Editing a minibinder against octanoyltransferase

Target, octanoyltransferase (possibly a single domain of it): MERSECLFSNSFLSCFSSFNLVPYAAAISSMASVVDQILNRHHNSVLWFLEHDHLYTAGASANSSDLIANPQAPIFTTDRGGKYTYHGPGQLIVYMMLDLKALYHNQPDIKKFVSDMCEWLIASLKEVGAHCITDEENIGIWCFDETQNKKKIASIGLKLKKWVTYHGVAINISPDLSKFNFIKPCGLSSHSISSLEALGHNIDISKLRSILIKNFLIMFNIND

Starting binder, 63 residues: MTKEDKLDEIVEKLFSKYLSEHHPGKISASSLDEAEKMIDEKFEGDEEFKKIAKEEIKKVLNL

Predicted complex (target, then binder):
């Protein structure tokens, strides 16, 4: 992984963080390489923490009508599920290359994994004071603003290849939310997107990353 | 392509559909029906494996 530091490693999981903005094409290449290594039993599961410079992605179900205006930034077509989304500074990306057979002791369960992942995110956000929920109609992690409007704080978009996940989650710490005005993010109005900062939670990205790693180890019973 | 590879492809499609559907923690009945149709098509002529594959799909969906 490009210009990264290892924050945690044992026989079950390795966690890396990149200290510079990572080019999207380099991230896609690195994920593909890590997934192949996991499938060939040459690597364990990986969490990769990073930020991208300003860019947009069009997922497998994106409609051209979801691009409202030219954002003056790169647009990438990607194989992840979903529609359009935005990435940029202040949004913490967690790419998740997880060997689900290993993580669940050869009894992997799609429903349990998605539930455990959402619980992991909710527990981590609660530690920074954000009381969030899942939504029955829209995948993601949602919190309420001061006027009781439901706002998406974290976006979830993964794929599975032979029981190894890739892509991941994007957590809005303090991104420029106006960048969402150029798209219908995942088919939703851009006004349904917010950030921890906009909801009054000022958190350092390195602190949230540490909380996320800790709670991941607890949720998935990974001891070291 | 092996039978295991073909089953993995079905699971991969279920995973993507589960993440795109609006009911986290629950798979729709139409998604299960679609997976069983795919099993019937991909494993035509092997009735014993069709049964094994349908049971495996129920396990990965916690049914």
């Amino acid at each position: 992984m490009e210009r990264s530091e290892c924050l945690f490693s044992n026989s079950f999981l390795s966690c890396f963080s990149s200290f510079n903005l990572v080019p999207y094409a380099a991230a896609i290449s690195s994920m593909a390489s890590v997934v192949d290594q996991i499938l060939n039993r040459h690597h364990n599961s990986v969490l990769w923490f990073l930020e991208h410079d300003h860019l947009y992605t069009a997922g497998a179900s994106a409609n051209s009508s979801d691009l409202i205006a030219n954002p003056q930034a790169p647009i990438f077509t990607t194989d992840r599920g979903g529609k359009y989304t935005y990435h940029g500074p202040g949004q913490l990306i967690v790419y998740m290359m997880l060997d689900l057979k290993a993580l669940y002791h050869n009894q992997p369960d799609i429903k349990k994994f998605v539930s455990d992942m959402c619980e992991w995110l909710i527990a981590s956000l609660k530690e920074v004071g954000a009381h969030c929920i899942t939504d029955e109609e829209n995948i993601g992690i949602w919190c309420f603003d001061e006027t009781q409007n439901k706002k998406k704080i974290a976006s979830i978009g993964l794929k599975l290849k032979k029981w190894v996940t890739y892509h991941g989650v994007a957590i809005n710490i303090s991104p420029d939310l106006s960048k969402f005005n150029f798209i219908k993010p995942c088919g939703l109005s851009s006004h349904s997107i917010s950030s921890l900062e906009a909801l009054g939670h000022n958190i350092d990205i390195s602190k949230l990353r540490s909380i996320l790693i800790k709670n991941f180890l607890i949720m998935f019973n990974i001891n070291d | 392509m092996t039978k295991e590879d073909k089953l993995d492809e079905i699971v991969e499609k279920l995973f993507s559909k589960y993440l795109s559907e609006h009911h986290p923690g629950k798979i729709s009945a139409s998604s299960l029906d679609e997976a069983e149709k795919m099993i019937d098509e991909k494993f035509e002529g092997d009735e014993e494996f069709k049964k094994i594959a349908k049971e495996e799909i129920k396990k990965v969906l916690n049914l």

The site combines hydrophobic target residues, including I110, F113, V114, I139, L158, L160 and W163, with charged ones such as K111 and E137. The binder covers it with helix 1, the loop that follows, and the end of helix 3. All structures and effects on binding described here are computed predictions, not laboratory measurements. Each mutant is built on and compared with the baseline, the best design so far, and edits always refer to binder residues.

1. The first mutant combines S20L, H22F and V60G. S20 has no steady partner, H22 makes a backbone hydrogen bond with target E137, and V60 makes one with target I110 while touching W163. The set is predicted to weaken binding greatly, and the binder can no longer be placed reliably. Glycine may loosen helix 3 and forfeit the W163 contact, but no edit can be blamed individually.

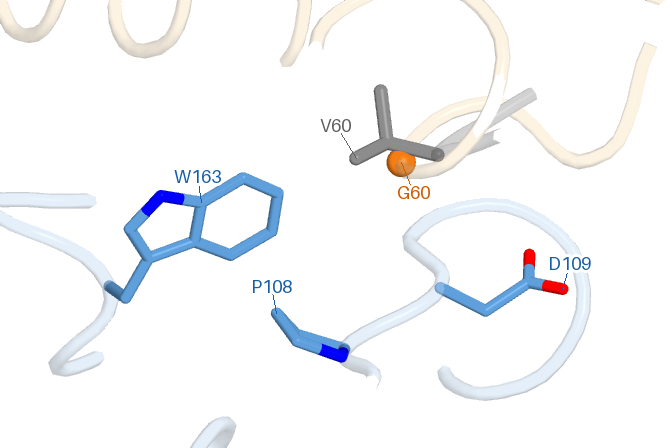
V60G near target P108, D109 and W163, with the old side chain gray, the new residue orange and target residues blue. These views use one predicted model apiece and draw its polar contacts as dashes; the text goes by what most predictions agree on, which may be fewer bonds.

2. S31L replaces a helix 2 serine that has no lasting contact with the target. It is predicted to strengthen binding and enters the baseline. The leucine also stays off the target, but elsewhere binder H23 meets target E137, binder S28 hydrogen-bonds to target K111, and binder V60 rests against target I110. The benefit is probably indirect, perhaps through a steadier helix 2.

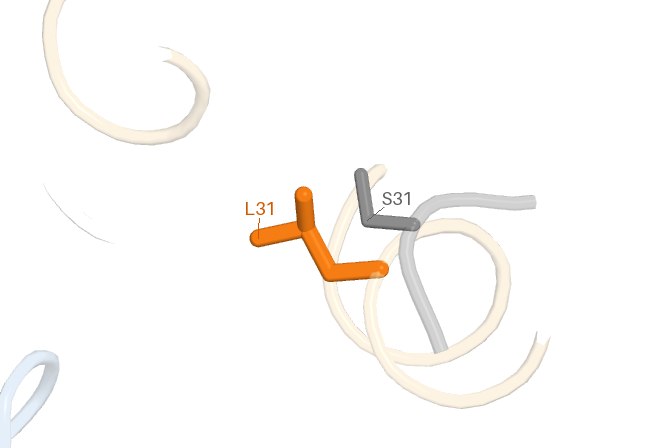
S31L, with no target residue near enough to draw.

3. F15V alters a helix 1 residue that nestles among target I110, F113, L158, K159 and L160. The edit is predicted to be very harmful. Valine retains only I110 and L160, and binder Y18, H23 and P24 lose contacts too. The short side chain apparently cannot fill the space the ring occupies.

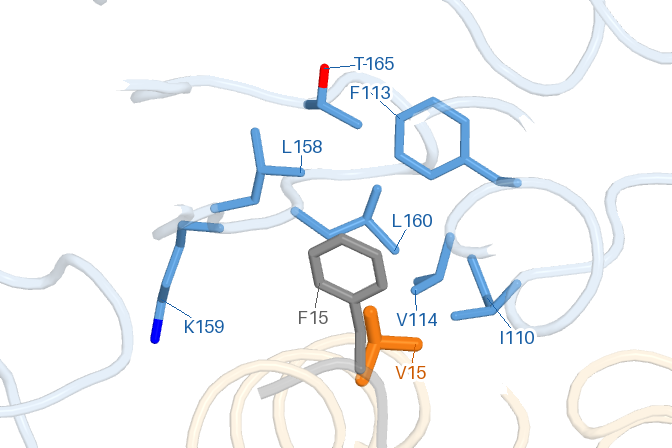
F15V among target I110, F113, L158, K159 and L160.

4. H22F now comes alone, replacing a loop histidine that in this baseline hydrogen-bonds to target N138 and the backbone of E137. Predicted binding is about the same, so the baseline stands. Phenylalanine lies against target N138 and I139, suggesting that new packing roughly repays the lost hydrogen bonds.

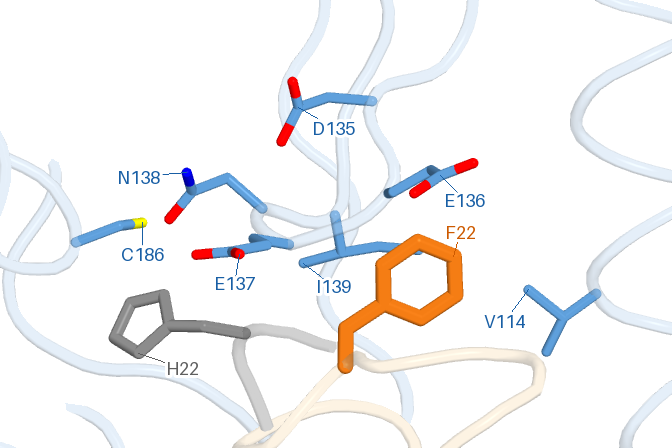
H22F beside target E137, N138 and I139.

5. S20T adds a methyl group to a helix 1 serine with no regular target partner. It is predicted to be harmless but offers no clear gain, and is not kept. Threonine reaches target G81 and G82, while binder H23 and P24 lose touch with target E137 and E136, so gains and losses may cancel.

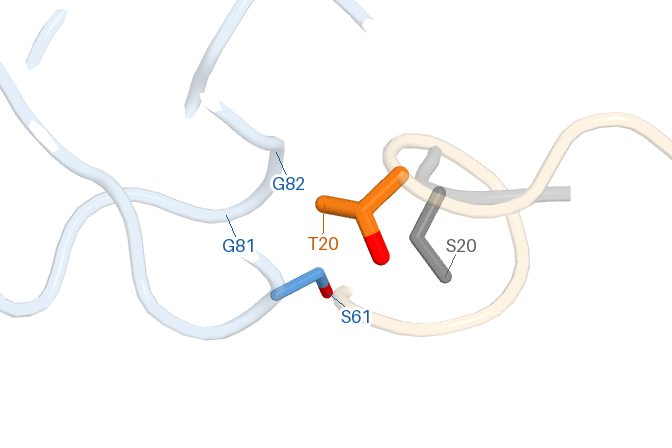
S20T near target S61, G81 and G82.

6. E21Q removes the charge from a loop residue that makes no steady target contact. The model predicts essentially unchanged binding, and E21 stays. Glutamine finds no partner either, which probably explains the indifference.

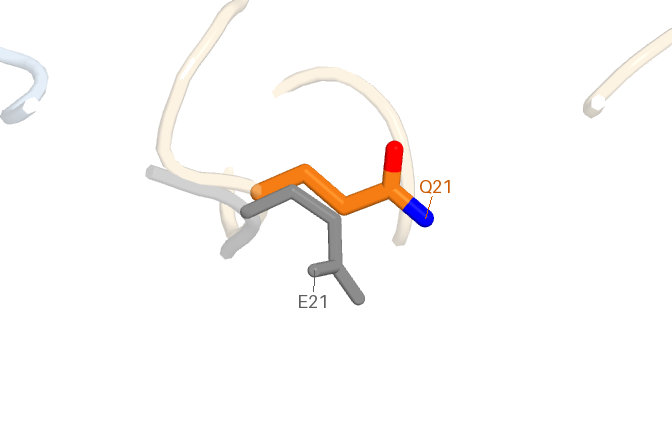
E21Q, with no target residue within drawing range.

7. Y18P replaces a helix 1 tyrosine lying against target I110, K111 and V114. Binding is predicted to weaken sharply, and no trustworthy bound arrangement emerges. Proline lacks both the aromatic ring and the backbone NH that a helix uses for hydrogen bonding, so it may damage packing and fold together.

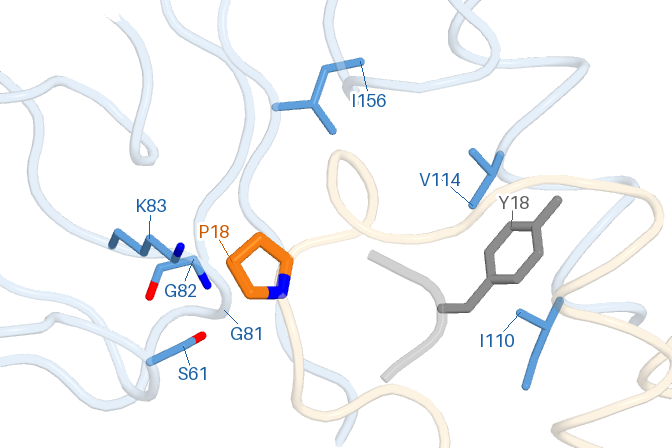
Y18P laid onto the baseline's pose, with target residues including I110 and V114.

8. H22F, H23R and L61F arrive together. H22 hydrogen-bonds to target E137 and N138, H23 touches E137, and L61 in helix 3 only grazes target D109 and K111. The combination is predicted to be helpful, and all three edits join S31L in the baseline. F22 now covers target V114 and I139, F61 meets target I110, and R23 merely brushes target E136 and E137. Binder D8 gains a hydrogen bond to target W163, although binder Y18 loses target I110 and K111, and binder S28 also lets go of K111. Extra hydrophobic burial is a plausible reason. Since H22F alone is neutral, the gain seems to need at least one of its companions.

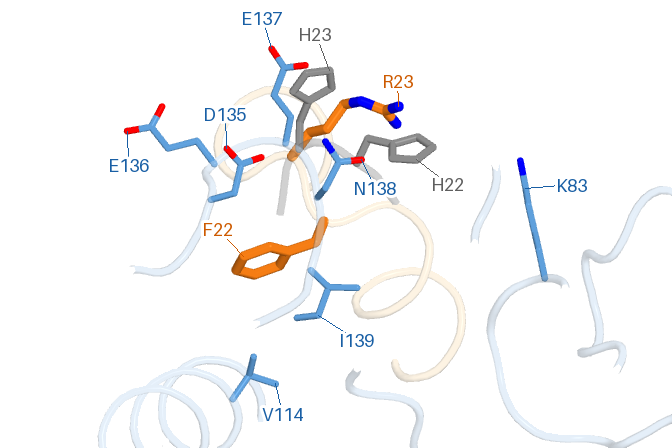
H22F and H23R near target V114, E136, E137 and I139.

9. F15V returns on the new baseline, where F15 still contacts target I110, F113 and L158 through L160. Again it is predicted to weaken binding greatly. Valine holds only I110 and L160, so the added aromatic residues apparently cannot make up for this ring.

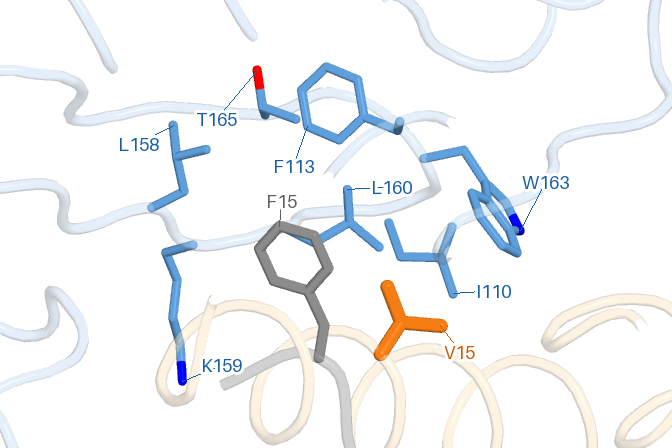
F15V with target I110, F113, L158, L160 and W163.

10. L19M changes a helix 1 leucine that touches target V114 and L158. The edit is predicted to be harmless, without improving on the baseline, and L19 remains. Methionine keeps L158 and trades V114 for target I139, suggesting that a similarly sized hydrophobic chain serves equally well.

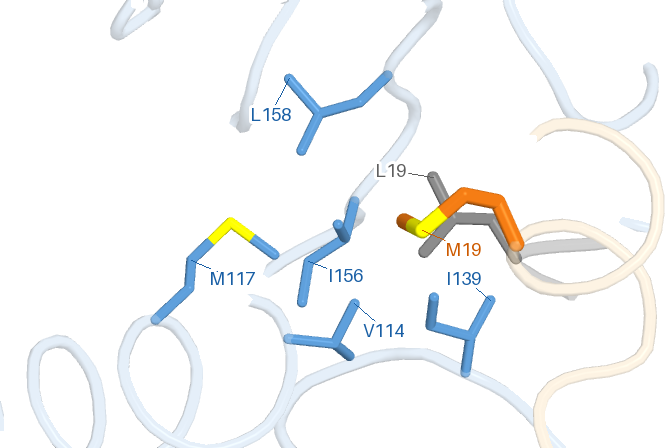
L19M among target V114, M117, I139 and L158.

11. F15L puts leucine where the ring meets target I110, F113 and the strand from L158 to L160. A large loss of binding is predicted. Like valine, leucine reaches only I110 and L160. Hydrophobicity alone therefore seems insufficient, and the ring's length or flatness probably matters.

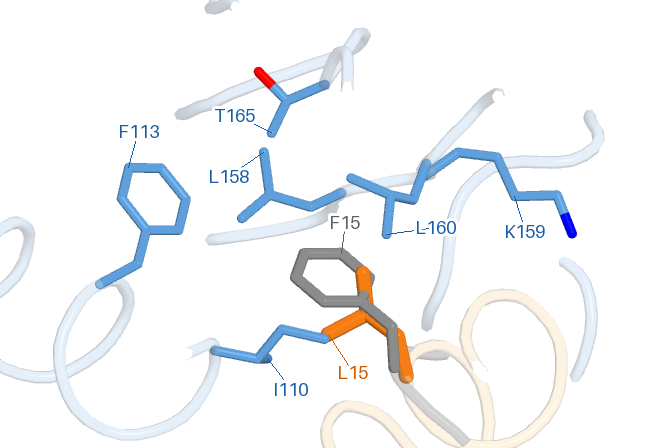
F15L facing target I110, F113, L158 and L160.

12. E12I, F15I and S16Q all fall in helix 1. E12 lies along target L160 and K161 and hydrogen-bonds to the K162 backbone, F15 fills its usual pocket, and S16 skims target K159. Together they are predicted to be very harmful. The binder shifts: I12 touches target L160, K162 and W163 without the hydrogen bond, and I15 contacts target I110, L160 and W163. Q16 gains hydrogen bonds to the target backbone at L158 and L160. Losing the ring could account for the result, though the edits are not separated here.

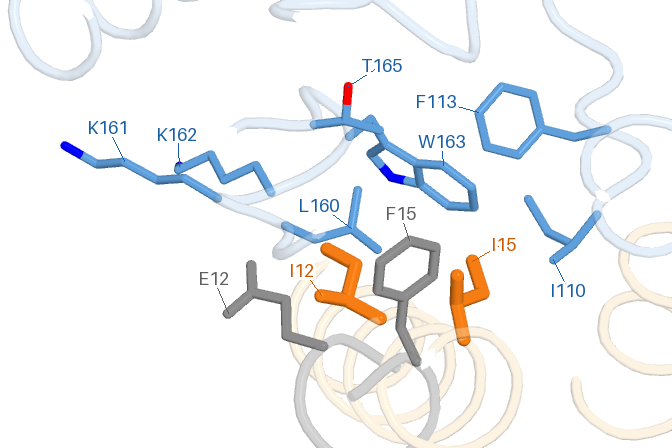
F15I and E12I near target I110, F113, L160, K162 and W163.

13. This mutant carries F15M, V60I and F61I. F15 spans the pocket from target I110 to L160, V60 bonds to the I110 backbone and touches target W163, and F61 leans on I110. Predicted binding is far weaker, with no dependable placement from which to read contacts. Disturbing several partners of I110 at once may be responsible.

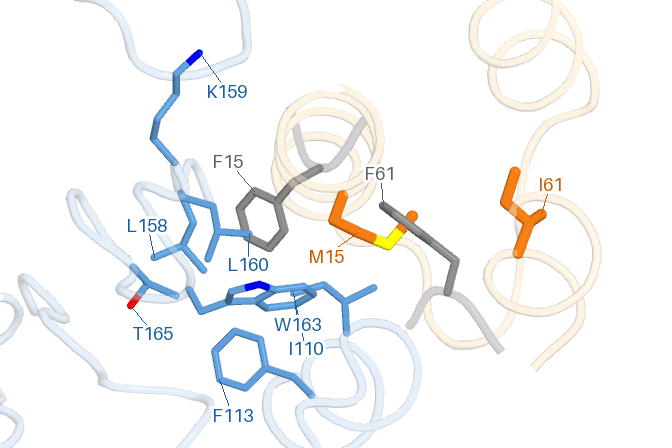
F15M and F61I with target I110, F113, L160 and W163.

14. F15I, Y18N and F61Y alter the pocket phenylalanine, the tyrosine on target V114 and the ring on target I110, respectively. The set is predicted to weaken binding severely, and the model cannot settle on a complex. Stripping aromatic rings from helix 1 is a likely cause, while the effect of F61Y itself is unknown.

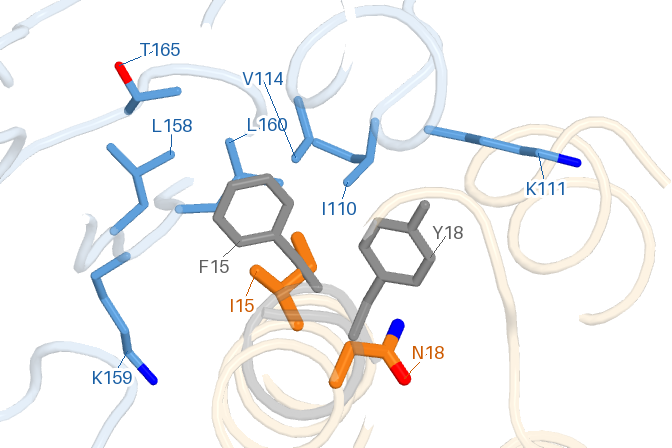
F15I and Y18N near target I110, K111, V114 and L160.

15. Next come Y18W, F22Y and V60R. Y18 touches target V114, F22 covers target V114 and I139, and V60 holds the target's I110 backbone and W163. The mutant is predicted to bind much more weakly. W18 contacts target I110, K111 and V114, Y22 keeps the partners of F22, and binder K26 gains a salt bridge to target E137. R60, however, loses the backbone hydrogen bond and scarcely reaches I110 or W163. That makes V60R the leading suspect, although it is never tested alone.

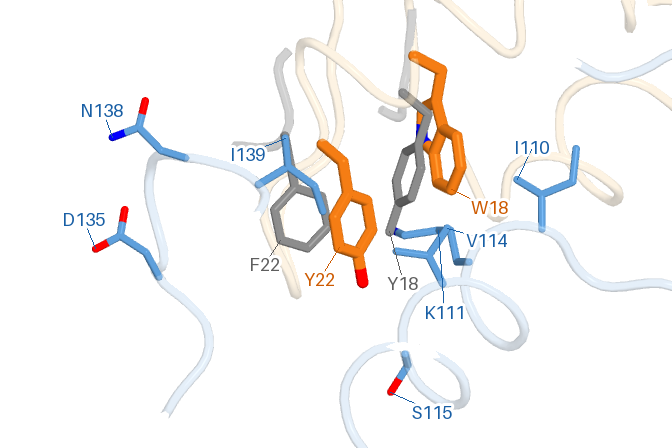
F22Y and Y18W beside target I110, K111, V114 and I139.

16. S28D places a negative charge in helix 2, where the baseline serine has no steady target contact. The edit is predicted to strengthen binding and is kept. Aspartate forms a salt bridge with target K111, and binder Y18 regains contact with that lysine, while binder N62 leaves target D109 and K111. Charge pairing probably supplies the gain.

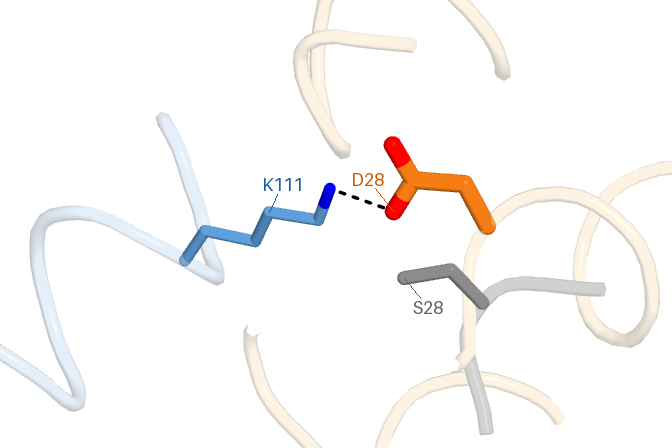
S28D and target K111.

The best design carries H22F, H23R, S28D, S31L and L61F. It has a confidently modelled interface and is predicted to bind far better than the starting binder.

Final binder: MTKEDKLDEIVEKLFSKYLSEFRPGKIDASLLDEAEKMIDEKFEGDEEFKKIAKEEIKKVFNL

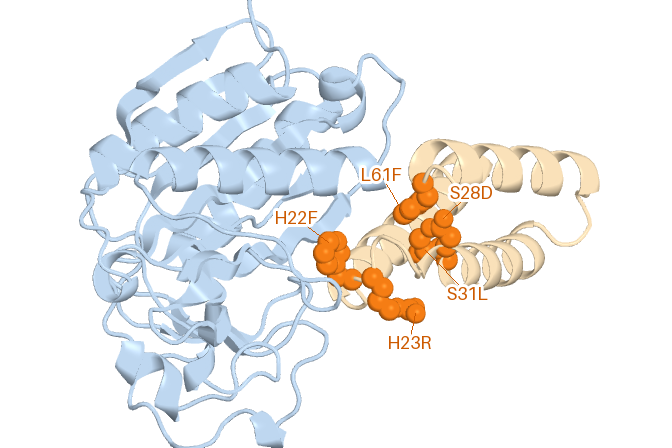
The final complex, with the target pale blue, the binder pale orange and side chains that differ from the start as orange spheres.

Against this target, the predictions favor a hydrophobic helix face built around binder F15, whose ring reaches target F113, L158 and K159 where valine and leucine do not. Beside it, binder Y18 and L19 cover target V114 and its neighbors, with methionine tolerated at 19. Binder D8, V11 and E12 engage the target from L160 to W163 through packing and hydrogen bonds, and binder V60 pairs with the backbone of target I110.

Around that core, the predictions favor aspartate at binder position 28 opposite target K111, leucine at 31 away from the interface, and phenylalanines at 22 and 61, supported as a set with R23. Conservative edits at 20 and 21 make little predicted difference. The predictions argue against aliphatic replacements for F15, proline at 18 and, less certainly because they appear only in combinations, glycine or arginine at 60.